# Redesigning a minibinder against a bacterial addiction module toxin

The binding site on this bacterial addiction module toxin poses a problem of mixed chemistry. Its strands expose nonpolar leucine and valine side chains among charged arginines and glutamates. A binder has to cover the greasy surface while leaving those charges in contact with water or a suitable partner. Here the binder is a helical protein of 93 residues.

Target sequence: MYQVILEEPVQRQIRKLDPFVQKRLFRALVKLEKNPRAAGTKKLRGINDLYRLRVGDFRVLYQIEDDKLFVLVVALGHRRDIYRF

Starting binder sequence: EWSEAELFAAALIIALRKAGVSKKIKNKLVDASQEGGDDVEKNFDKVEKEIDKLPADKKLKKKIDKVIKDMKKLYKSSNGDMMKFLKNLLKSQ

Predicted starting complex, target first:
Amino acid sequence: MYQVILEEPVQRQIRKLDPFVQKRLFRALVKLEKNPRAAGTKKLRGINDLYRLRVGDFRVLYQIEDDKLFVLVVALGHRRDIYRF
Amino acid sequence: EWSEAELFAAALIIALRKAGVSKKIKNKLVDASQEGGDDVEKNFDKVEKEIDKLPADKKLKKKIDKVIKDMKKLYKSSNGDMMKFLKNLLKSQ
Repeated sequence: MYQVILEEPVQRQIRKLDPFVQKRLFRALVKLEKNPRAAGTKKLRGINDLYRLRVGDFRVLYQIEDDKLFVLVVALGHRRDIYRF
Repeated sequence: EWSEAELFAAALIIALRKAGVSKKIKNKLVDASQEGGDDVEKNFDKVEKEIDKLPADKKLKKKIDKVIKDMKKLYKSSNGDMMKFLKNLLKSQ
């Protein structure tokens, strides 16, 4: 199983979200422990080892380190978040 | 799809983690970078100023300075394309 590592800036972003969204994000992230390349994930075109997981209106950017069995979550974004506050 | 600030933070996290920089120092530098918003040049400037303030020894600061210097080089070669910047960064690991 992979270890999912949330970088502190991502953790802070998640903590600002309402509890329902946090729970949904955590459930999706737990699935990455078993298979970080499962259905619902997408490899970013032209970029090795960088993936996107969509969770509702949010997207998670993560790197897979297969040699260490790590999933490093490096960004959390909102779809079309030009006016995000 | 992602903001420049978000992609810069991701790039900085990846680079500092690869270099073995502690979680505490990494977090300070990433936070400082975000004061520059969606302006990558300001993000680099904020990081460099924060490095000067670190209570770390000279050897560690020199190591971090080299990481930032290498990142600037990769960003310049990406011609402002943040996704290409990330691609080049991941290749250099």

Every structure and effect described here comes from a computer prediction, not a measurement.

At the start, the binder's N-terminal loop and helix 1 lie against the target's strands. Helix 2 meets target residues E7 to R12, and helix 5 covers the stretch from target L44 to L50. Each new design is made from, and compared with, the best so far, called the working design.

## W to L at position 2

The predicted outcome of W to L at position 2 is a loss of binding to the target. W2, in the binder's N-terminal loop, rests against target R52, R59, L61 and G77. Leucine yields no reliable model of the complex. It is nonpolar but lacks a flat ring, which suggests that greasiness alone is not enough here. The starting sequence remains the working design.

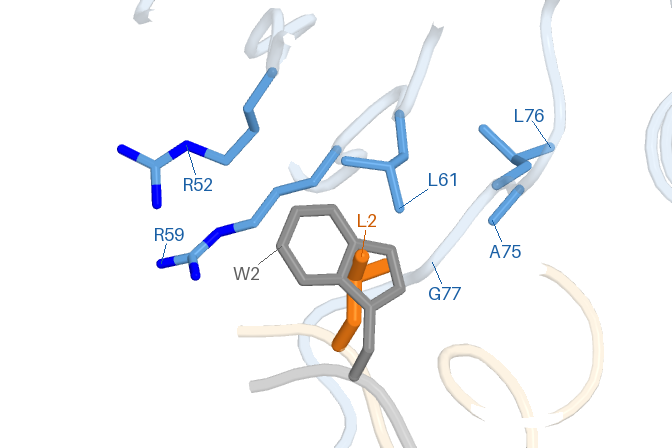
W to L at position 2 near target R52, R59, L61 and G77, with the old side chain gray, the new one orange and target residues blue. Here and below, any dashes link polar atoms that lie close in one sampled model; the description keeps to bonds found in a majority of the models.

## W to F at position 2

W to F at position 2 leaves the protein a stronger binder in the prediction. Phenylalanine keeps tryptophan's contacts with target R59, L61 and G77, and exchanges R52 for A75. Aromatic rings can lie against both leucine and arginine, and the smaller ring may fit this pocket more easily. The gain comes even though binder E1 loses its backbone hydrogen bond to target R59, and binder V30 leaves target P9. This becomes the working design.

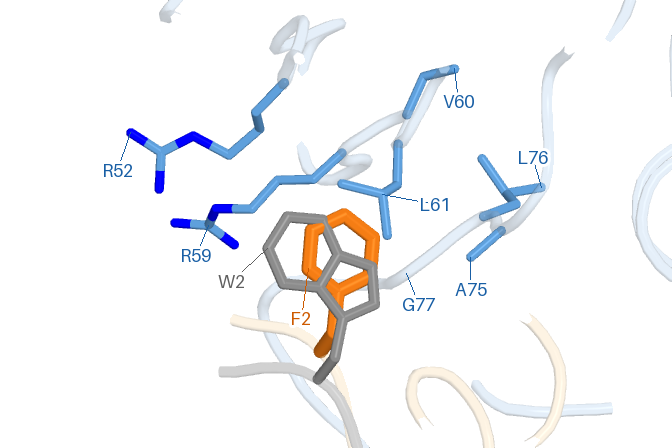
W to F at position 2, with target R52, R59, L61, A75 and G77.

## E to D at position 6

E to D at position 6 makes predicted binding no different. E6, in binder helix 1, only grazes target Q13 and A75 to G77, and the shorter aspartate does much the same. New hydrogen bonds from binder E1 to target H78 and from binder Q34 to target R12 bring no evident benefit. E6 stays.

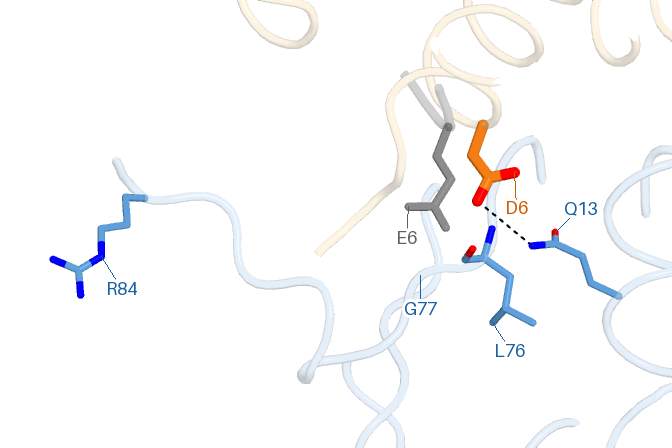
E to D at position 6, with target Q13, L76, G77 and R84.

## E to V at position 6

The computed outcome of E to V at position 6 is no real change in binding. Valine removes the negative charge but still only brushes target A75 to G77, along with D81. The position appears too peripheral for its charge to matter much. The mutation is not kept.

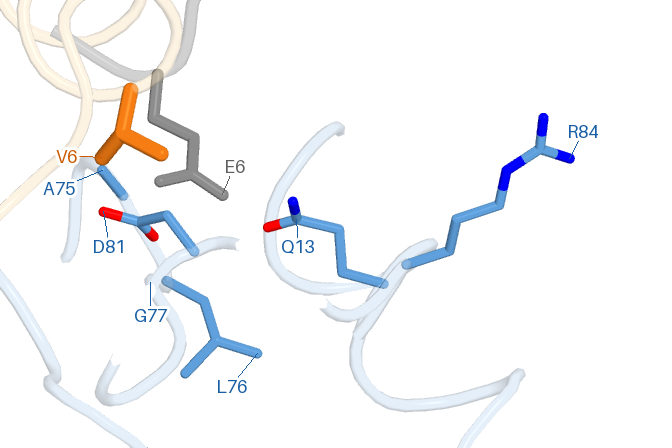
E to V at position 6, with target A75, L76, G77 and D81.

## D to A at position 31

D to A at position 31 is expected to leave an equally good binder. D31, in binder helix 2, forms a salt bridge with target R12, whereas alanine makes no lasting contact. Binder Q34 picks up a hydrogen bond to R12 and may compensate. Salt bridges can also be worth little when water competes for both charges. The working design retains D31.

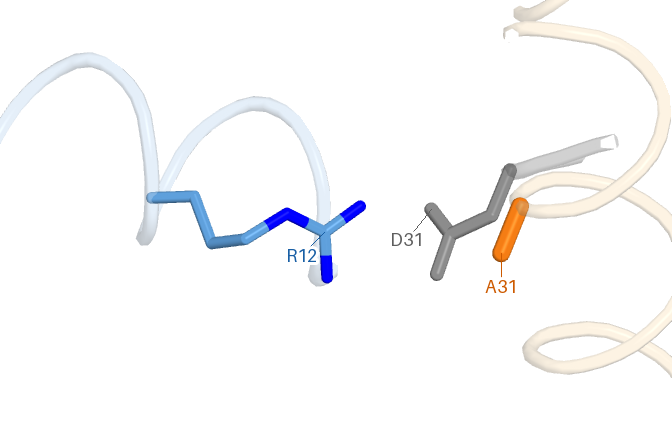
D to A at position 31, with target R12.

## F to Y at position 2, E to D at position 6, R to M at position 17

Together, these mutations make predicted binding much weaker, and no dependable bound structure emerges. Tyrosine adds a hydroxyl to the ring that sits against target L61 and G77. Methionine removes the charge with which R17, in binder helix 1, pairs with target E65. Aspartate at position 6 is tolerated alone, so suspicion falls on the other two, but their effects cannot be separated. None is kept.

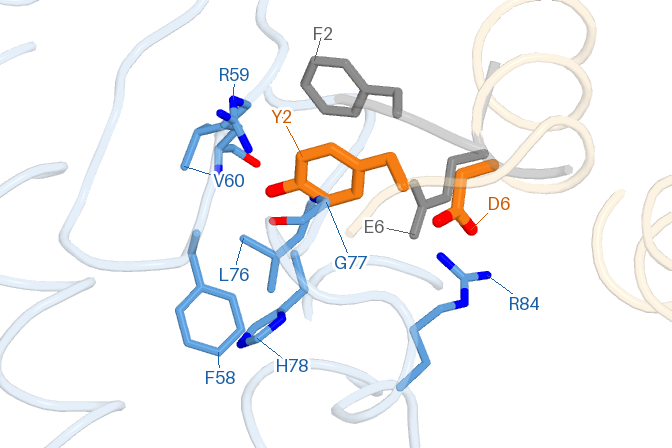
F to Y at position 2 and E to D at position 6, laid onto the earlier design's pose, with target R59, V60, L76 and G77.

## E to D at position 6, I to T at position 14, L to V at position 86

The predicted outcome of this combination is a large loss of binding. Binder I14, in helix 1, lightly touches target Q63 and V74, and binder L86, in helix 5, rests on target L50. Both replacements shrink a nonpolar side chain, which could loosen the interface or the binder's own fold. With no trustworthy model of the complex, the cause remains open. The working design is unchanged.

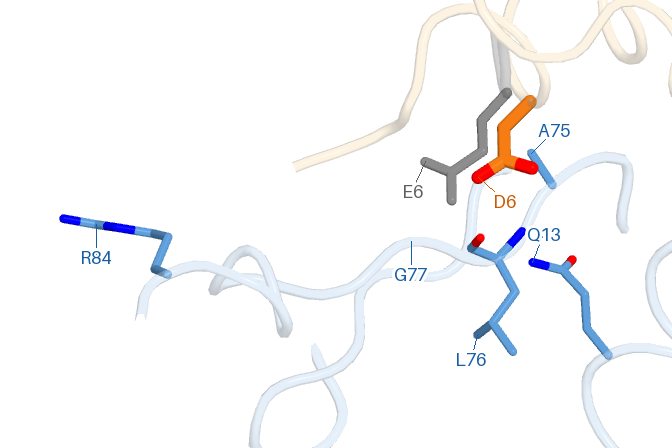
E to D at position 6, with target Q13, A75, L76 and G77.

## Q to F at position 34

Q to F at position 34 leaves an equally good binder, as modelled. The glutamine, in binder helix 2, skims target P9 and R12. Phenylalanine settles against P9, but binder I13 loses its own contact with that proline, so the ring may be redistributing contact more than adding it. Q34 stays.

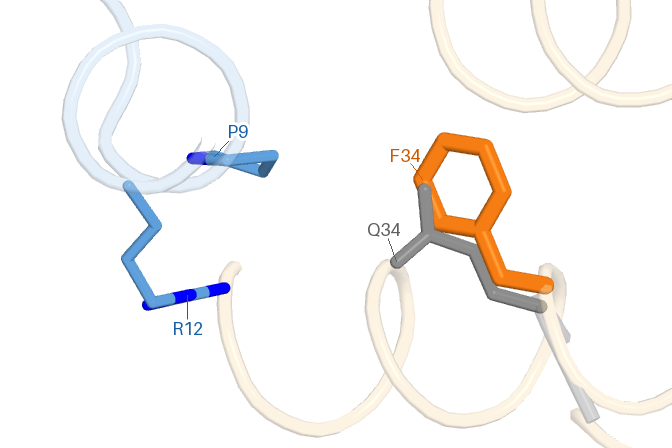
Q to F at position 34, with target P9 and R12.

## A to L at position 10

A to L at position 10 makes predicted binding much weaker. The methyl group of A10, in binder helix 1, sits directly on target V74. With leucine, the binder cannot be placed with confidence. The likely reason is crowding: where a helix lies close to a strand, a bulky side chain pushes them apart. Alanine is retained.

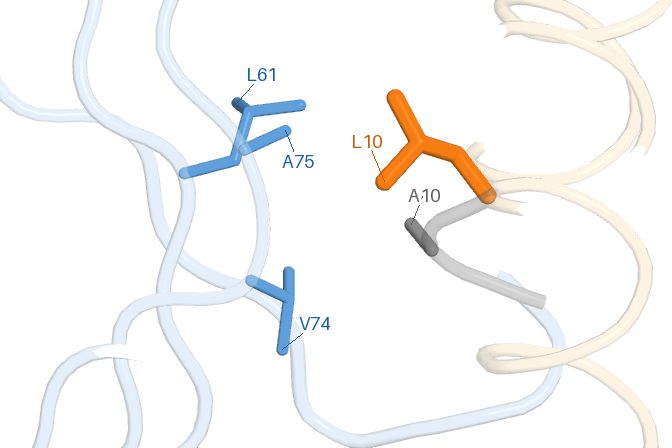
A to L at position 10, with target L61, V74 and A75.

## F to E at position 2

The expected outcome of F to E at position 2 is a large loss of binding. Glutamate might seem a good partner for target R59, but it gives no convincing complex. It takes away the ring covering target L61, A75 and G77, and burying a carboxylate there is probably costly. F2 stays.

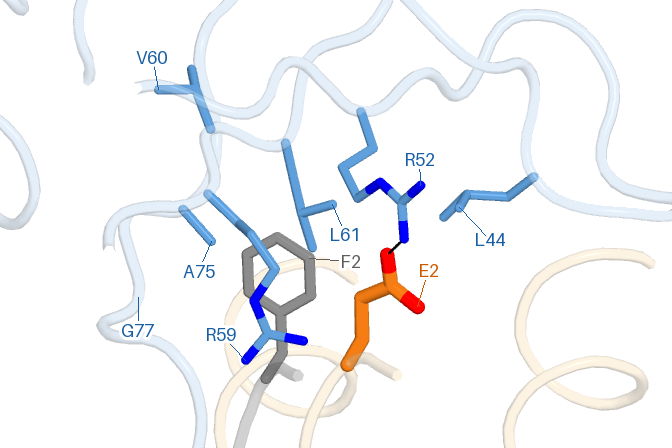
F to E at position 2, with target R52, R59, L61, A75 and G77.

## F to R at position 2

F to R at position 2 leaves a much weaker binder in the prediction. Again the ring's contacts give way to an uncertain placement, and arginine would bring positive charge close to target R59. Since both signs of charge fare badly, the pocket seems to need a neutral ring. The mutation is discarded.

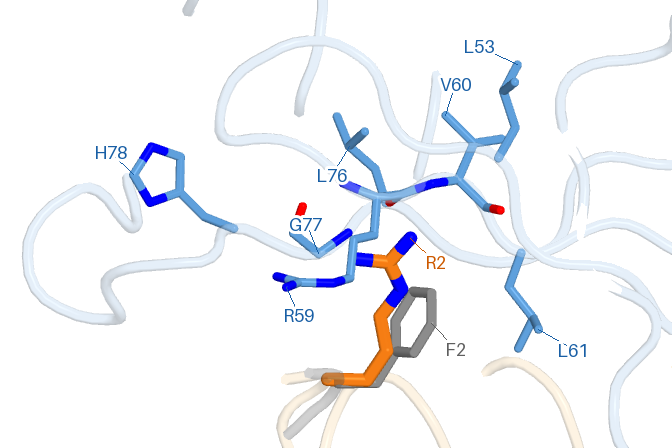
F to R at position 2, laid onto the earlier design's pose, with target R59, V60, L61 and G77.

## A to S at position 10

A to S at position 10 makes computed binding weaker. Serine still touches target V74 and adds a hydrogen bond to its backbone, while binder I13 loses contact with target P9. A hydroxyl must shed water to enter an interface, and the new bond may not repay that cost. Together with the leucine result, this points to a position that prefers a side chain both small and nonpolar. A10 remains.

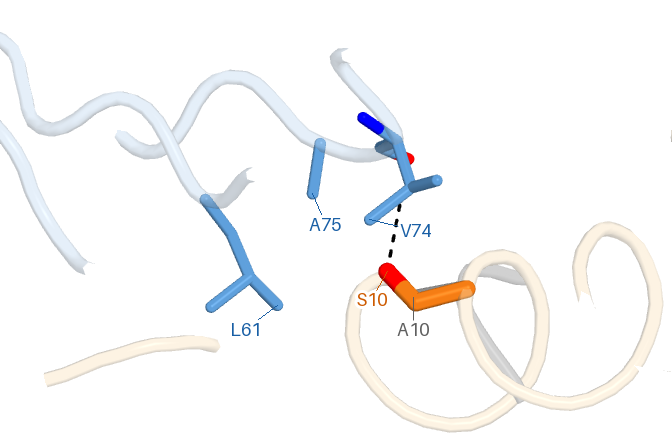
A to S at position 10, with target L61, V74 and A75.

## L to M at position 90

The predicted outcome of L to M at position 90 is a gain in binding. L90, in binder helix 5, leans on target L50, whereas methionine reaches target I47 and Q63. Its longer, unbranched side chain probably adapts better to the surface between loop and strand. Elsewhere, binder Q34 gains a hydrogen bond to target R12, and binder N27 leaves target E8. This becomes the working design.

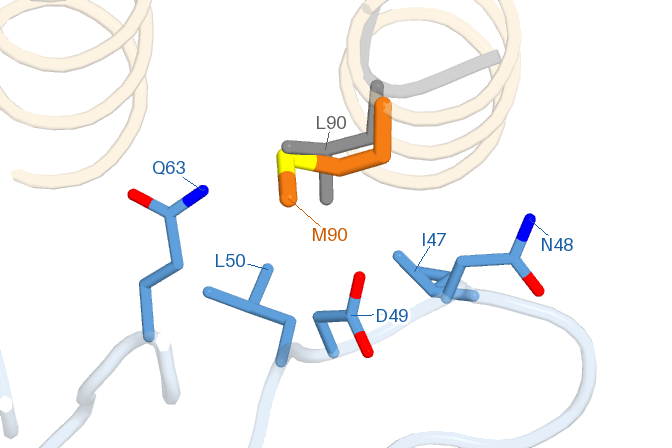
L to M at position 90, with target I47, D49, L50 and Q63.

## R to H at position 17, K to Q at position 23, K to R at position 26

These mutations leave the protein a much stronger binder in the prediction. Binder R17 pairs with target E65 and touches L72, but also lies near the positive charge of target K68. Histidine replaces the salt bridge with a hydrogen bond to E65, keeps L72 and adds contact with target F70. Being mostly uncharged, it may also relieve repulsion from K68.

In binder helix 2, K23 has no persistent partner, whereas glutamine hydrogen-bonds to the backbone of target L6. Arginine at position 26 preserves lysine's salt bridge to target E7. Binder F2 also gains contact with target L44 and loses A75 and L76. No single mutation can be given the credit, and all three enter the working design.

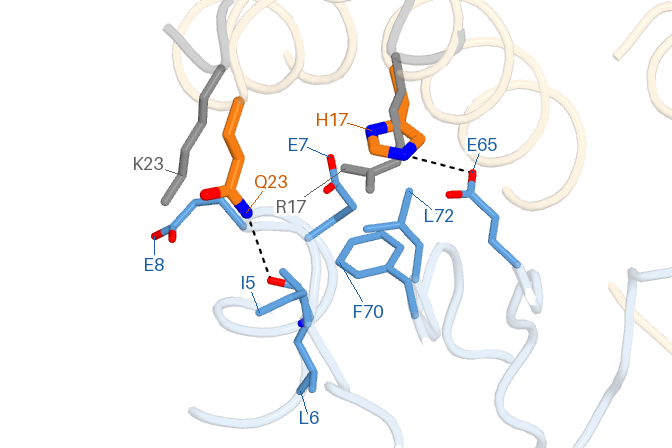
R to H at position 17 and K to Q at position 23, with target L6, E7, E65, F70 and L72.

## E to D at position 1

E to D at position 1 makes predicted binding no different. Binder E1 hydrogen-bonds to target R59 through its backbone. Aspartate keeps that bond and adds a salt bridge to the same arginine. At a chain end, which is often mobile and well hydrated, such a pair probably contributes little. E1 stays.

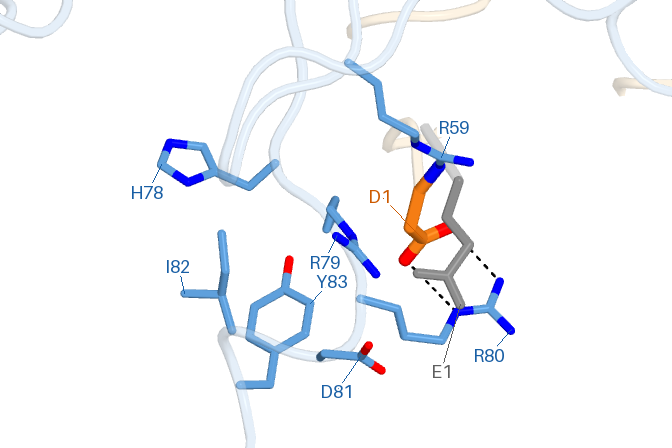
E to D at position 1, with target R59, H78 and D81.

## E to D at position 1, E to K at position 41, I to V at position 64

The computed outcome of these mutations is no real change in binding. This time binder D1 only brushes target R59, which suggests that its salt bridge is fragile. Binder positions 41 and 64, in helices 3 and 4, make no sustained contact with the target before or after. None is carried forward.

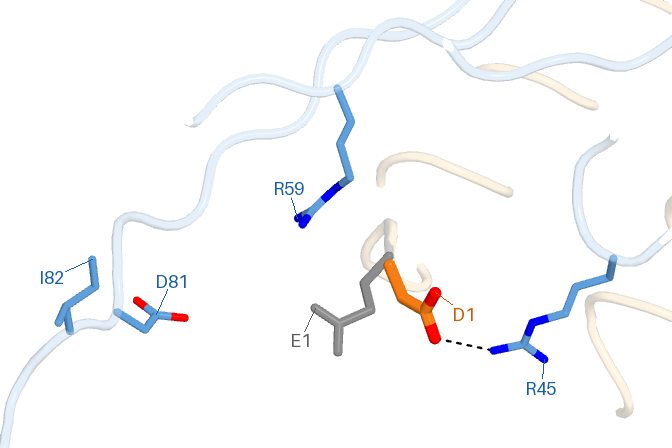
E to D at position 1, with target R45, R59, D81 and I82.

## E to Q at position 6

E to Q at position 6 is predicted to leave an equally good binder. Where glutamate skims target A75 to H78, glutamine hydrogen-bonds to the backbone of L76. Binder F2 regains target A75 and L76, and binder E1 forms a backbone hydrogen bond with target H78. These contacts do not explain why the outcome is unchanged. E6 is retained.

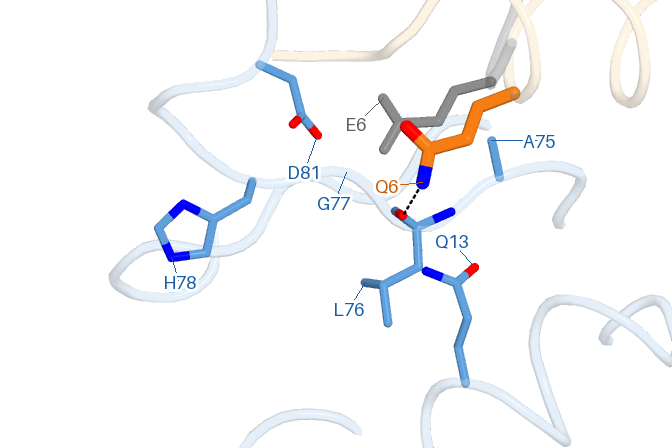
E to Q at position 6, with target A75, L76, G77 and H78.

## E to D at position 6, K to R at position 18, D to R at position 65

Together, these mutations make expected binding no different. Binder D6 lies near the like charge of target D81, without an evident penalty. Binder R18, in helix 1, just reaches target Q63, where lysine has no regular partner. Binder position 65, in helix 4, stays out of the interface. The working design is unchanged.

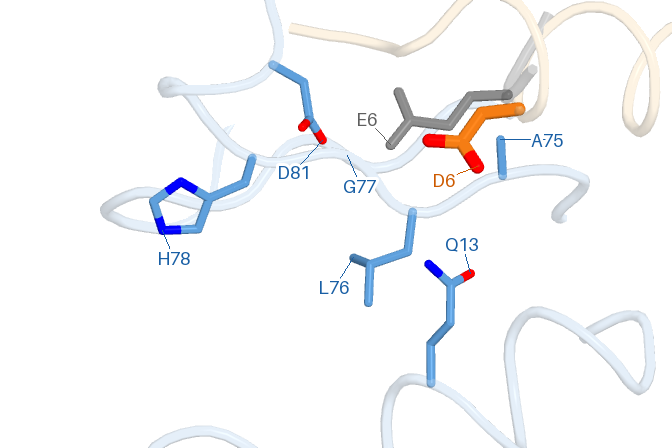
E to D at position 6, with target A75, L76, H78 and D81.

## The resulting design

The best design overall carries W to F at position 2, R to H at position 17, K to Q at position 23, K to R at position 26 and L to M at position 90. Its interface is modelled with confidence, and it is predicted to bind much more strongly than the starting protein.

Final binder sequence: EFSEAELFAAALIIALHKAGVSQKIRNKLVDASQEGGDDVEKNFDKVEKEIDKLPADKKLKKKIDKVIKDMKKLYKSSNGDMMKFLKNLMKSQ

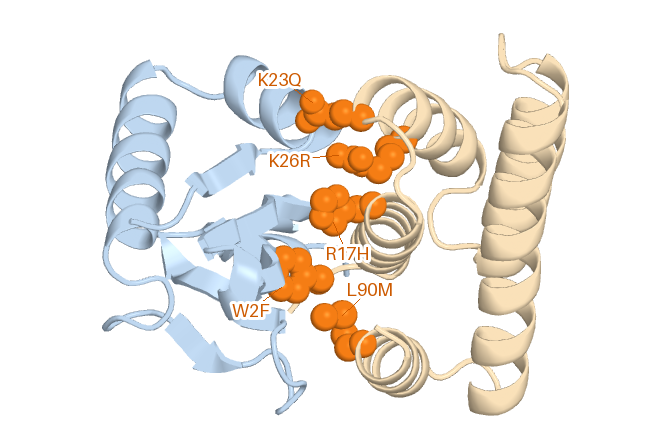
The whole final complex, with the target pale blue, the binder pale orange and side chains that differ from the start as orange spheres.

## What this target wants from a binder

The predictions favor phenylalanine at binder position 2, in the pocket formed by target L44, R52, R59 to L61 and G77. They favor alanine at position 10, against target V74, with binder I13 and I14 alongside. In helix 5 they favor flexible methionine at position 90, spanning target I47, D49, L50 and Q63, while binder M83, L86 and K87 cover the neighboring surface.

On the polar side of the site, they favor binder H17, Q23 and R26 as a set: a hydrogen-bonding ring by target E65, F70 and L72, an amide for the backbone of target L6, and a positive charge for target E7.

Binder positions 1, 6, 31 and 34 appear tolerant, and the contacts added or removed there barely alter predicted binding. The predictions argue against leucine or a charge at position 2, and against bulk or a hydroxyl at position 10. They also advise caution with the pairs Y2 with M17 and T14 with V86, each tested only alongside D6.